# Mutations in a minibinder against a Schleiferilactobacillus DUF1836 domain-containing protein

Target sequence: MFTEAFKTWVHRFHHHQLPLFASLSDIGLYMDQVISETNRYTEMITGTQVTKSMVNSYVKQDLVSRPDKKRYGRKQLAQIILVTLLKTLYSLDVVHQYLAALTAELSWQEAYDLWVHAYNAQAAATPDATIDVTIPSAQQASPAVRELIHLATKAIVAQRVSDALVQAMDAPADATAPHR

Starting minibinder: SEFSEADDKLLKIFIKLLSKGGNSPRTAIIILAHLLENPNLSEEVRKLAEEALEEVIKKAKEENQ

In silico complex, binder last:
């Protein structure tokens, strides 16, 4: 029923991990580098590419902190990643309020890492994964914030797998057969 | 985890935002349905989420006619 390309994609998707905050580049990236770096993490998850226009829009709308002399640091990369993923579910106005709720209780690093830990658990084919309370920021977050994170990360994974499944049902079977 | 009064307030704000924001009906339905799976919701939050879900479904049916 499913092609080899889809089976390969499923394996890659479940092993694709978002980086924690400390792993993000902080050398000050220019826009082309930001696009390349962000897409390396987010394209597998969203099925689409982040563009310069999108990043500029996020900055104009105060979803992403302004770069310093056209250089993007670790915080801006984290913001771009989260906004890109959350906008697959929510309008940008809702993304604004979502992130405001998280950062009212946590630093940006704490909110980002908690969110990424939750996403990575969901993506690793751990259905109904709950937030791991041993993560440093998990106990600082209120139950309501943990629920917001849980709902979003669960929905993003389910949405992407569902979309990929539908796409695989339309693909020609022989186009992806292993050869040689 | 049990929700405090402050938690309930945040959840109610989010529920209203989902039903009234520029979100797709599909997204709102999925998120609200998953929220309602949480056994720890207060009666007030659960009722609000159920009402929001009904409202979003009704709007989605009207738009498809």
């Amino acid at each position: 029923m499913f092609t080899e390309a889809f089976k390969t994609w499923v394996h890659r998707f479940h092993h694709h991990q978002l980086p924690l905050f400390a792993s993000l580049s902080d050398i000050g990236l220019y826009m082309d580098q930001v696009i390349s770096e962000t897409n390396r993490y987010t394209e597998m998850i969203t099925g689409t590419q982040v563009t310069k226009s999108m990043v500029n829009s996020y900055v104009k709308q105060d979803l992403v902190s302004r770069p310093d002399k056209k250089r993007y640091g670790r915080k801006q990369l984290a913001q771009i990643i989260l906004v890109t993923l959350l906008k697959t579910l929510y309008s940008l106005d809702v993304v604004h309020q979502y992130l405001a709720a998280l950062t009212a209780e946590l630093s940006w690093q704490e909110a980002y890492d908690l969110w990424v830990h939750a996403y990575n658990a969901q993506a690793a084919a751990t259905p109904d994964a709950t937030i791991d309370v041993t993560i440093p920021s998990a106990q600082q977050a209120s139950p309501a914030v943990r629920e917001l994170i849980h709902l979003a990360t669960k929905a993003i994974v389910a949405q992407r797998v569902s979309d990929a499944l539908v796409q695989a049902m339309d693909a020609p079977a022989d186009a992806t057969a292993p050869h040689r | 985890s049990e929700f405090s009064e402050a938690d309930d307030k945040l959840l109610k704000i989010f529920i209203k935002l989902l039903s009234k924001g520029g979100n797709s009906p599909r997204t709102a339905i999925i998120i609200l349905a998953h929220l309602l799976e949480n056994p720890n919701l207060s009666e007030e939050v659960r009722k609000l989420a159920e009402e929001a879900l009904e409202e979003v479904i009704k709007k989605a049916k009207e738009e498809n006619q």

All structures and binding effects described here were predicted, not measured.

## Round 1: F14→L, L18→V, L35→N

With these binder mutations, predicted binding appeared greatly diminished, and the starting design remained the current lead. F14 had rested against target Y90 and L148, L18 against Y90, and L35 against target E147 and L151. All three lost hydrophobic bulk, and the variant could not be placed reliably.

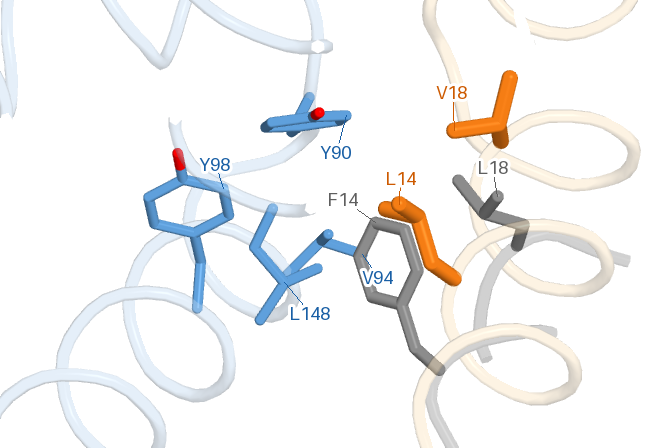
F14→L and L18→V near target Y90 and L148, with old side chains gray, new ones orange and target residues blue. The close-ups each come from a single predicted structure, whose polar contacts are dashed; the text follows the consensus of the predictions, so the two can differ.

## Round 2: F14→V

This mutation alone produced far weaker predicted binding and was discarded. No dependable complex emerged, suggesting that valine was too small to replace the ring against target Y90 and L148.

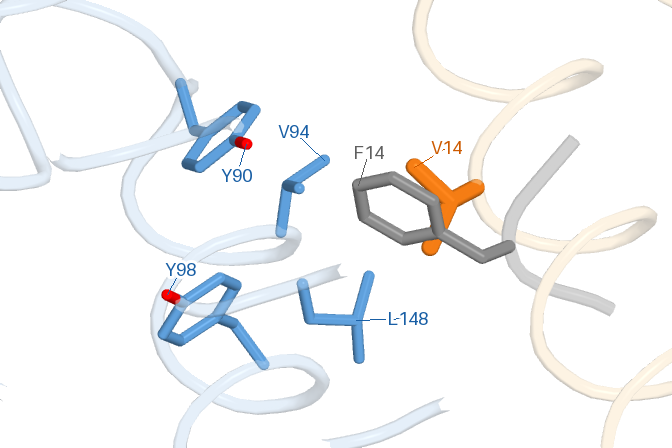
F14→V near target Y90, V94, Y98 and L148.

## Round 3: F3→I, L18→Q, R26→Q

Predicted affinity stood far below that of the current lead, which was retained. Binder F3 had covered target P143, A144 and E147, while R26 only grazed target Q159, S162 and D163. Lost packing at F3 or L18 may have contributed, but the variant's orientation was uncertain.

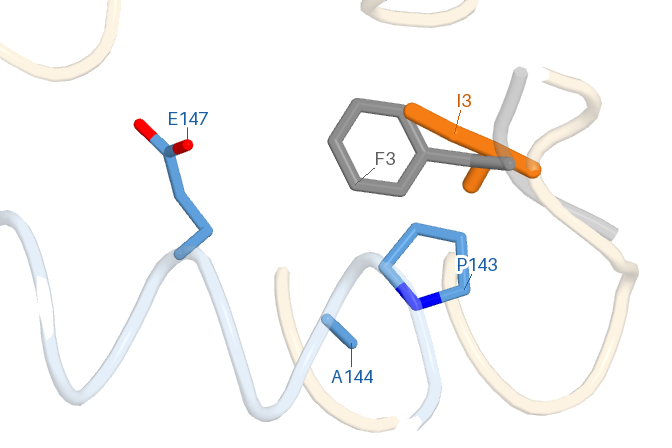
F3→I near target P143, A144 and E147.

## Round 4: E2→T, I31→V, N38→M

The modelled complex showed severely impaired binding, and the mutations were dropped. Binder E2 had scarcely reached target P143, I31 had contacted target Y90 and L151, and N38 had hydrogen-bonded to target E147. Valine is shorter and methionine cannot donate that bond, but the unresolved binding mode left the cause open.

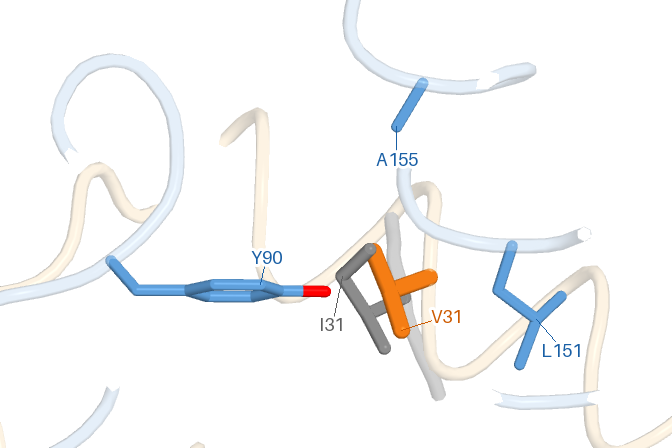
I31→V near target Y90, L151 and A155.

## Round 5: F14→L, L18→N

This mutant was expected to bind far less avidly than the current lead and was rejected. It had no trustworthy fit. Both positions had bordered target Y90, so the pair probably depleted one hydrophobic patch.

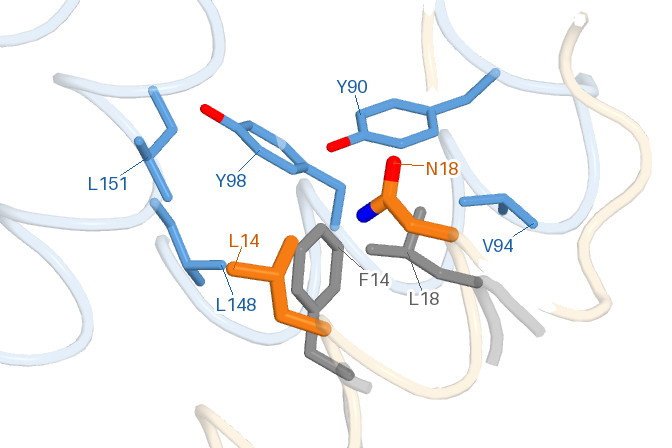
F14→L and L18→N near target Y90 and L148.

## Round 6: D7→E

With glutamate here, predicted binding appeared diminished, so aspartate stayed. Binder D7 had nestled against target P143 and A144, hydrogen-bonding to S142 and the A144 backbone. The variant's placement was uncertain, but since charge was conserved, the added length probably spoiled this geometry.

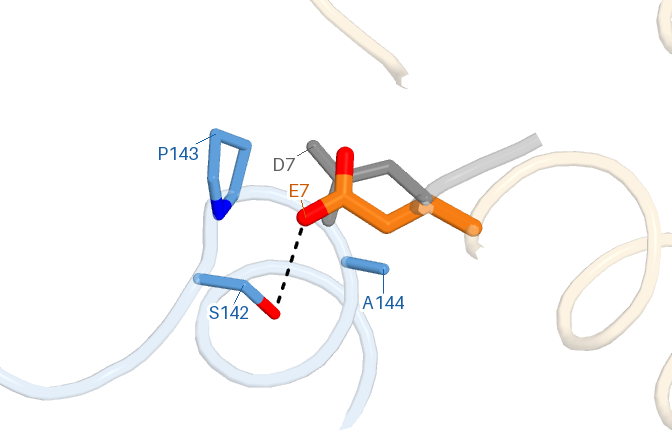
D7→E near target S142, P143 and A144.

## Round 7: L18→E, E37→N

The pair produced weaker predicted binding and was not kept. It put a charge beside target Y90 and removed the one that formed a salt bridge with target K154. Either could have been costly, and no reliable structure distinguished them.

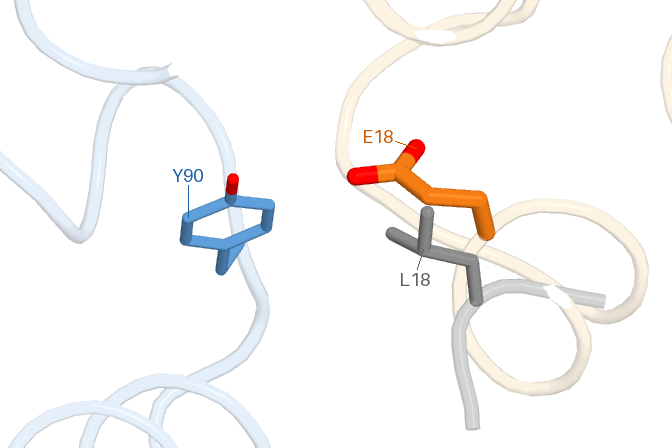
L18→E beside target Y90.

## Round 8: F3→I, T27→I

Computed affinity fell below that of the current lead, which stood. The binder lost its ring near target P143 and the hydroxyl of T27, which had lain against target L89. Docking was too uncertain to show which mattered.

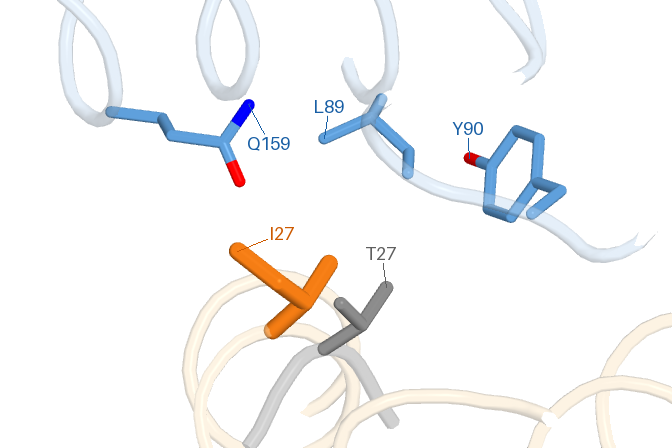
T27→I near target L89, Y90 and Q159.

## Round 9: D7→N, L10→F, N23→Y

The complex showed heavily impaired predicted binding and no settled arrangement, and the variant was abandoned. Binder D7 lost its charge, and N23 lost the amide that had bonded to the target S91 backbone. A ring may also have crowded target A101 and A144, where L10 had fitted.

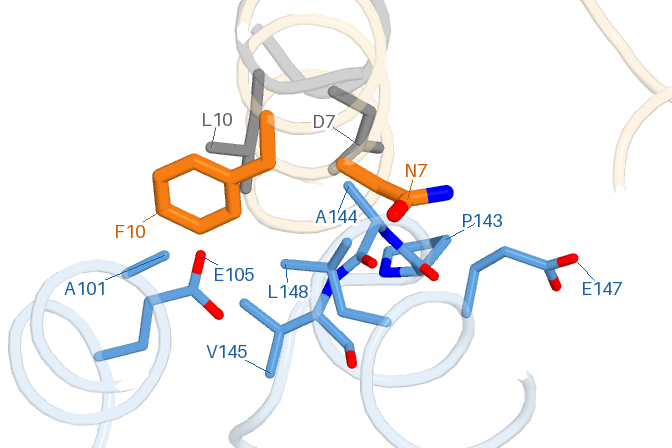
D7→N and L10→F, laid onto the earlier design's pose, near target A101, P143 and A144.

## Round 10: F3→Y, N23→K, H34→F

This mutant was expected to bind more avidly and became the current lead. Binder F34 extended histidine's contact with target K154 to A155 and A158, small residues that can accommodate a hydrophobic ring. K23 gave up the bond to target S91 but lay along T88 and L89, forming a backbone hydrogen bond with L89. Binder G21 now bonded to S91, and L11 reached target E147. Y3 retained only target P143. No mutation could be credited individually.

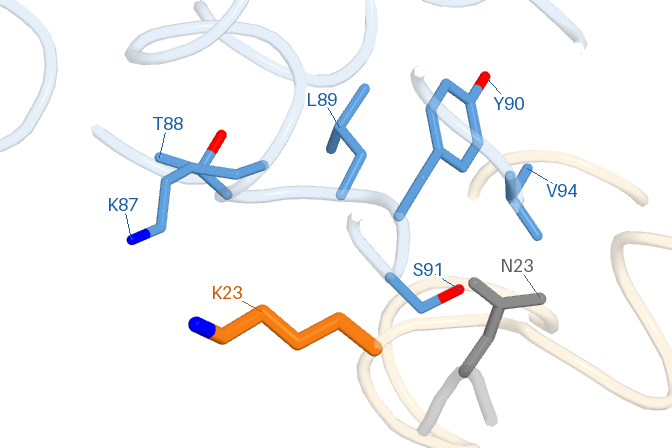
N23→K near target K87, T88, L89 and S91.

## Round 11: D7→K, L10→T, F34→L

Predicted binding appeared sharply diminished, and none of these mutations was kept. They reversed the charge beside target S142 and shrank the side chains facing target A101 and A155. Each was a plausible liability, although no credible complex was obtained.

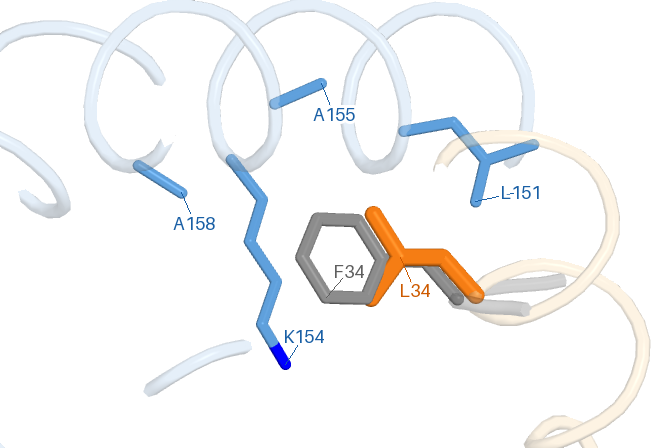
F34→L near target K154, A155 and A158.

## Round 12: D7→N, F14→M, F34→E

These mutations produced much weaker predicted binding and were discarded. The binder lost two interface rings and the carboxylate at target S142, and its position became uncertain. Any attraction between binder E34 and target K154 apparently failed to compensate.

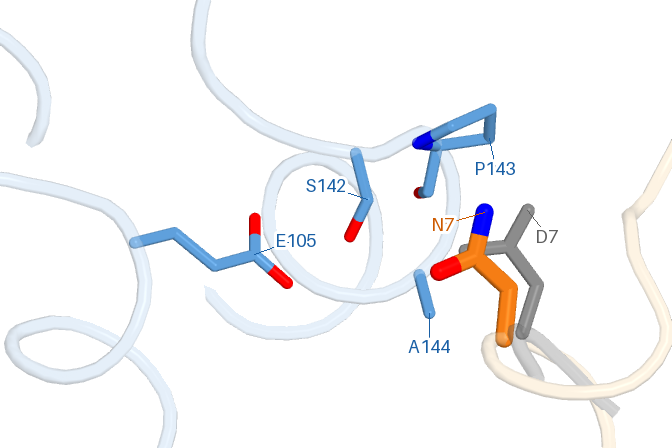
D7→N, laid onto the earlier design's pose, near target S142, P143 and A144.

## Round 13: E2→Q, F14→V, F34→M

Predicted affinity stood far below that of the current lead, which was unchanged. Binder E2 had touched target P143, and F34 had covered target K154, A155 and A158. The variant could not be positioned reliably, but F14→V, damaging alone in round 2, may have sufficed.

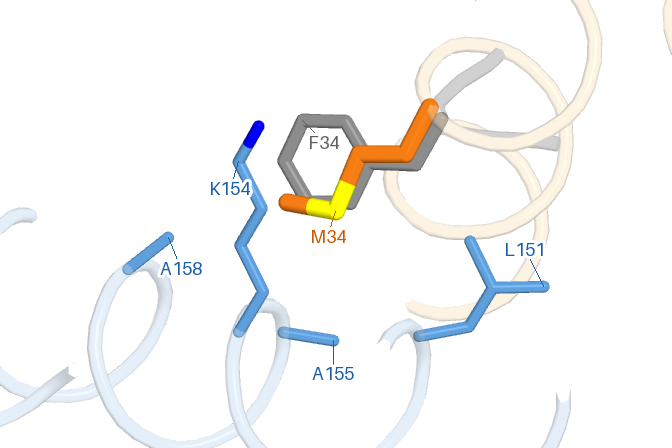
F34→M near target K154, A155 and A158.

## Round 14: L18→T, G22→A

The modelled complex showed greatly improved binding, and this variant became the current lead. Binder T18 kept leucine's contact with target Y90 and added a hydrogen bond to it, while A22 only brushed target L89 and Y90. Binder F14 shifted from Y90 to target Q97 and Y98, T27 exchanged its bond to the target L89 backbone for one to Q159, and G21 lost a bond to target S91.

Earlier variants with polar residues at position 18 had fared poorly, always alongside other mutations. Threonine's particular geometry may therefore have mattered, though alanine could also have stiffened the loop.

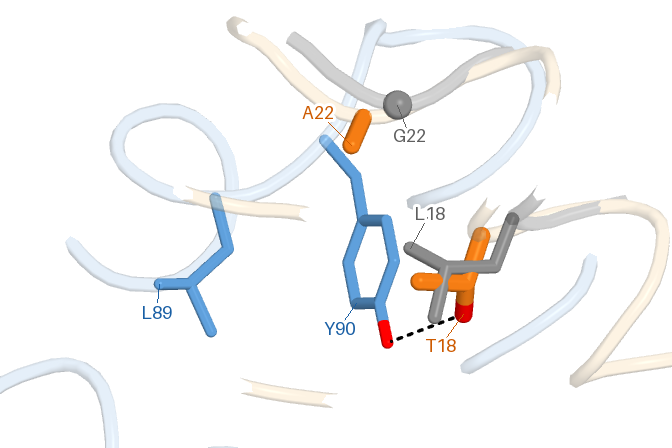
L18→T and G22→A near target L89 and Y90.

## Round 15: A22→M, I31→L

This mutant was expected to bind far less avidly than the current lead and was rejected. Binder M22 pressed against target L89 and Y90, while L31 traded L89 for target A155. However, binder T18 lost both its contact and its bond with Y90, and K23 lost its backbone bond to L89. Added bulk or altered branching probably disturbed this region.

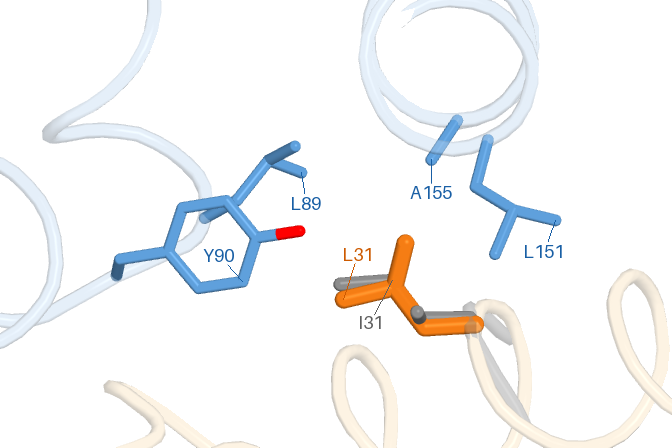
I31→L near target L89, Y90, L151 and A155.

## Round 16: I13→K

With lysine here, predicted binding appeared enhanced, and the variant became the current lead. Binder I13 had made no lasting contact, whereas K13 hydrogen-bonded to target Q97. Its long, flexible side chain presumably brought a donor within reach of the glutamine.

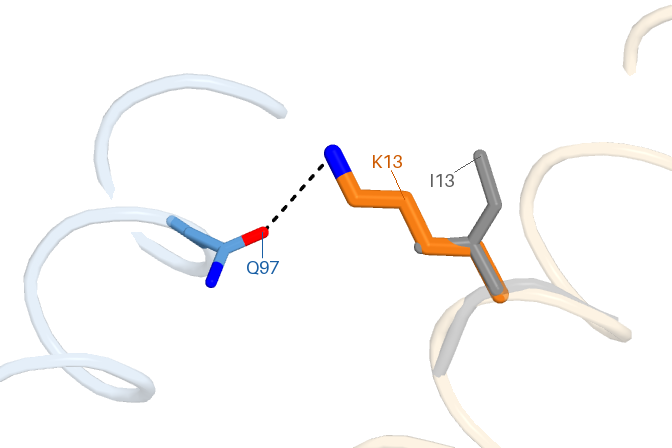
I13→K beside target Q97.

## Round 17: K13→Y, L17→Y

The pair produced far weaker predicted binding and was dropped. Binder Y13 lost the bond to target Q97, and Y17 met the same target residues as leucine, V94 and Q97. The lost bond probably contributed, but the contacts did not explain so large a decline.

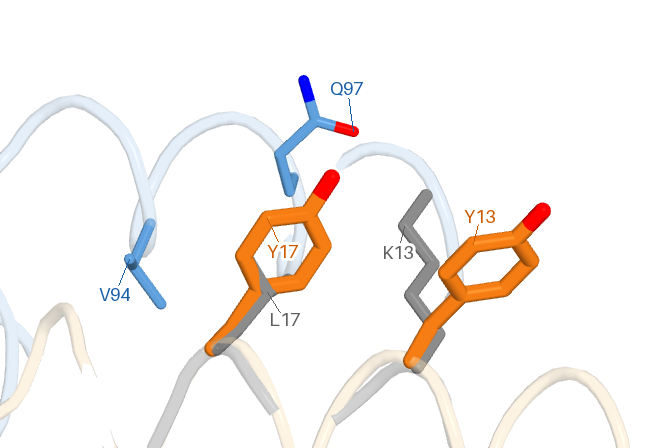
L17→Y and K13→Y near target V94 and Q97.

## Round 18: D7→V, A22→V

Predicted affinity stood far below that of the current lead, which was retained. Binder V7 still touched target P143 and A144 but could form neither of aspartate's hydrogen bonds. V22 leaned on target Y90, and binder T18 lost its packing there, suggesting crowding. Binder L10 and K23 also lost contact with target L148 and K87, respectively, while N38 gained packing against target E147.

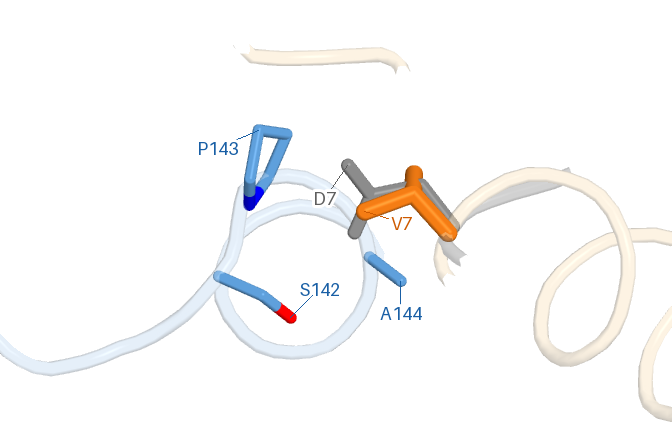
D7→V near target S142, P143 and A144.

## Final design

The best design came from round 16 and carried F3→Y, I13→K, L18→T, G22→A, N23→K and H34→F. It was predicted to bind far better than the starting design, with a confidently modelled interface.

Final sequence: SEYSEADDKLLKKFIKLTSKGAKSPRTAIIILAFLLENPNLSEEVRKLAEEALEEVIKKAKEENQ

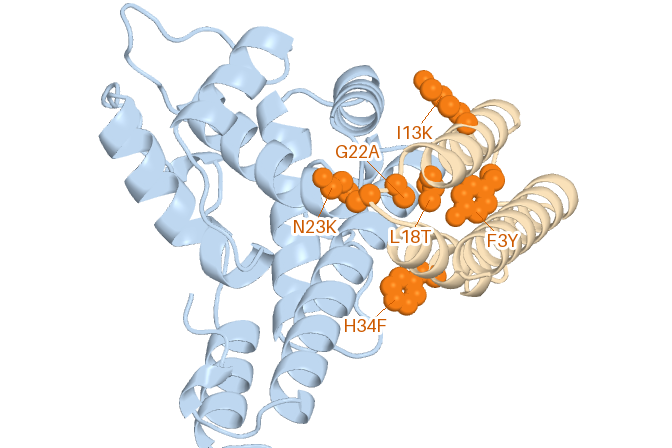
The final complex, with the target pale blue, the binder pale orange and side chains differing from the start as orange spheres.

## What the target wants from a binder

Single mutations gave the clearest evidence. The predictions favored phenylalanine at binder position 14, against target Q97, Y98 and L148; a short hydrogen-bond acceptor, aspartate, at 7, against target S142 and A144; and lysine at 13, reaching target Q97.

Combined mutations suggested threonine at binder position 18 for target Y90, a small residue at 22, lysine at 23 along target K87–Y90, and phenylalanine at 34 over target K154, A155 and A158. Binder L10, L11, L17, I31 and L35 supplied further hydrophobic packing. Binder R26 and E37 formed salt bridges with target D163 and K154, while T27 and N38 hydrogen-bonded to target Q159 and E147.

The predictions disfavored shrinking binder F14 or replacing D7. Less certainly, they argued against removing the rings at binder positions 3 and 34, reshaping I31, or crowding target Y90 from position 22.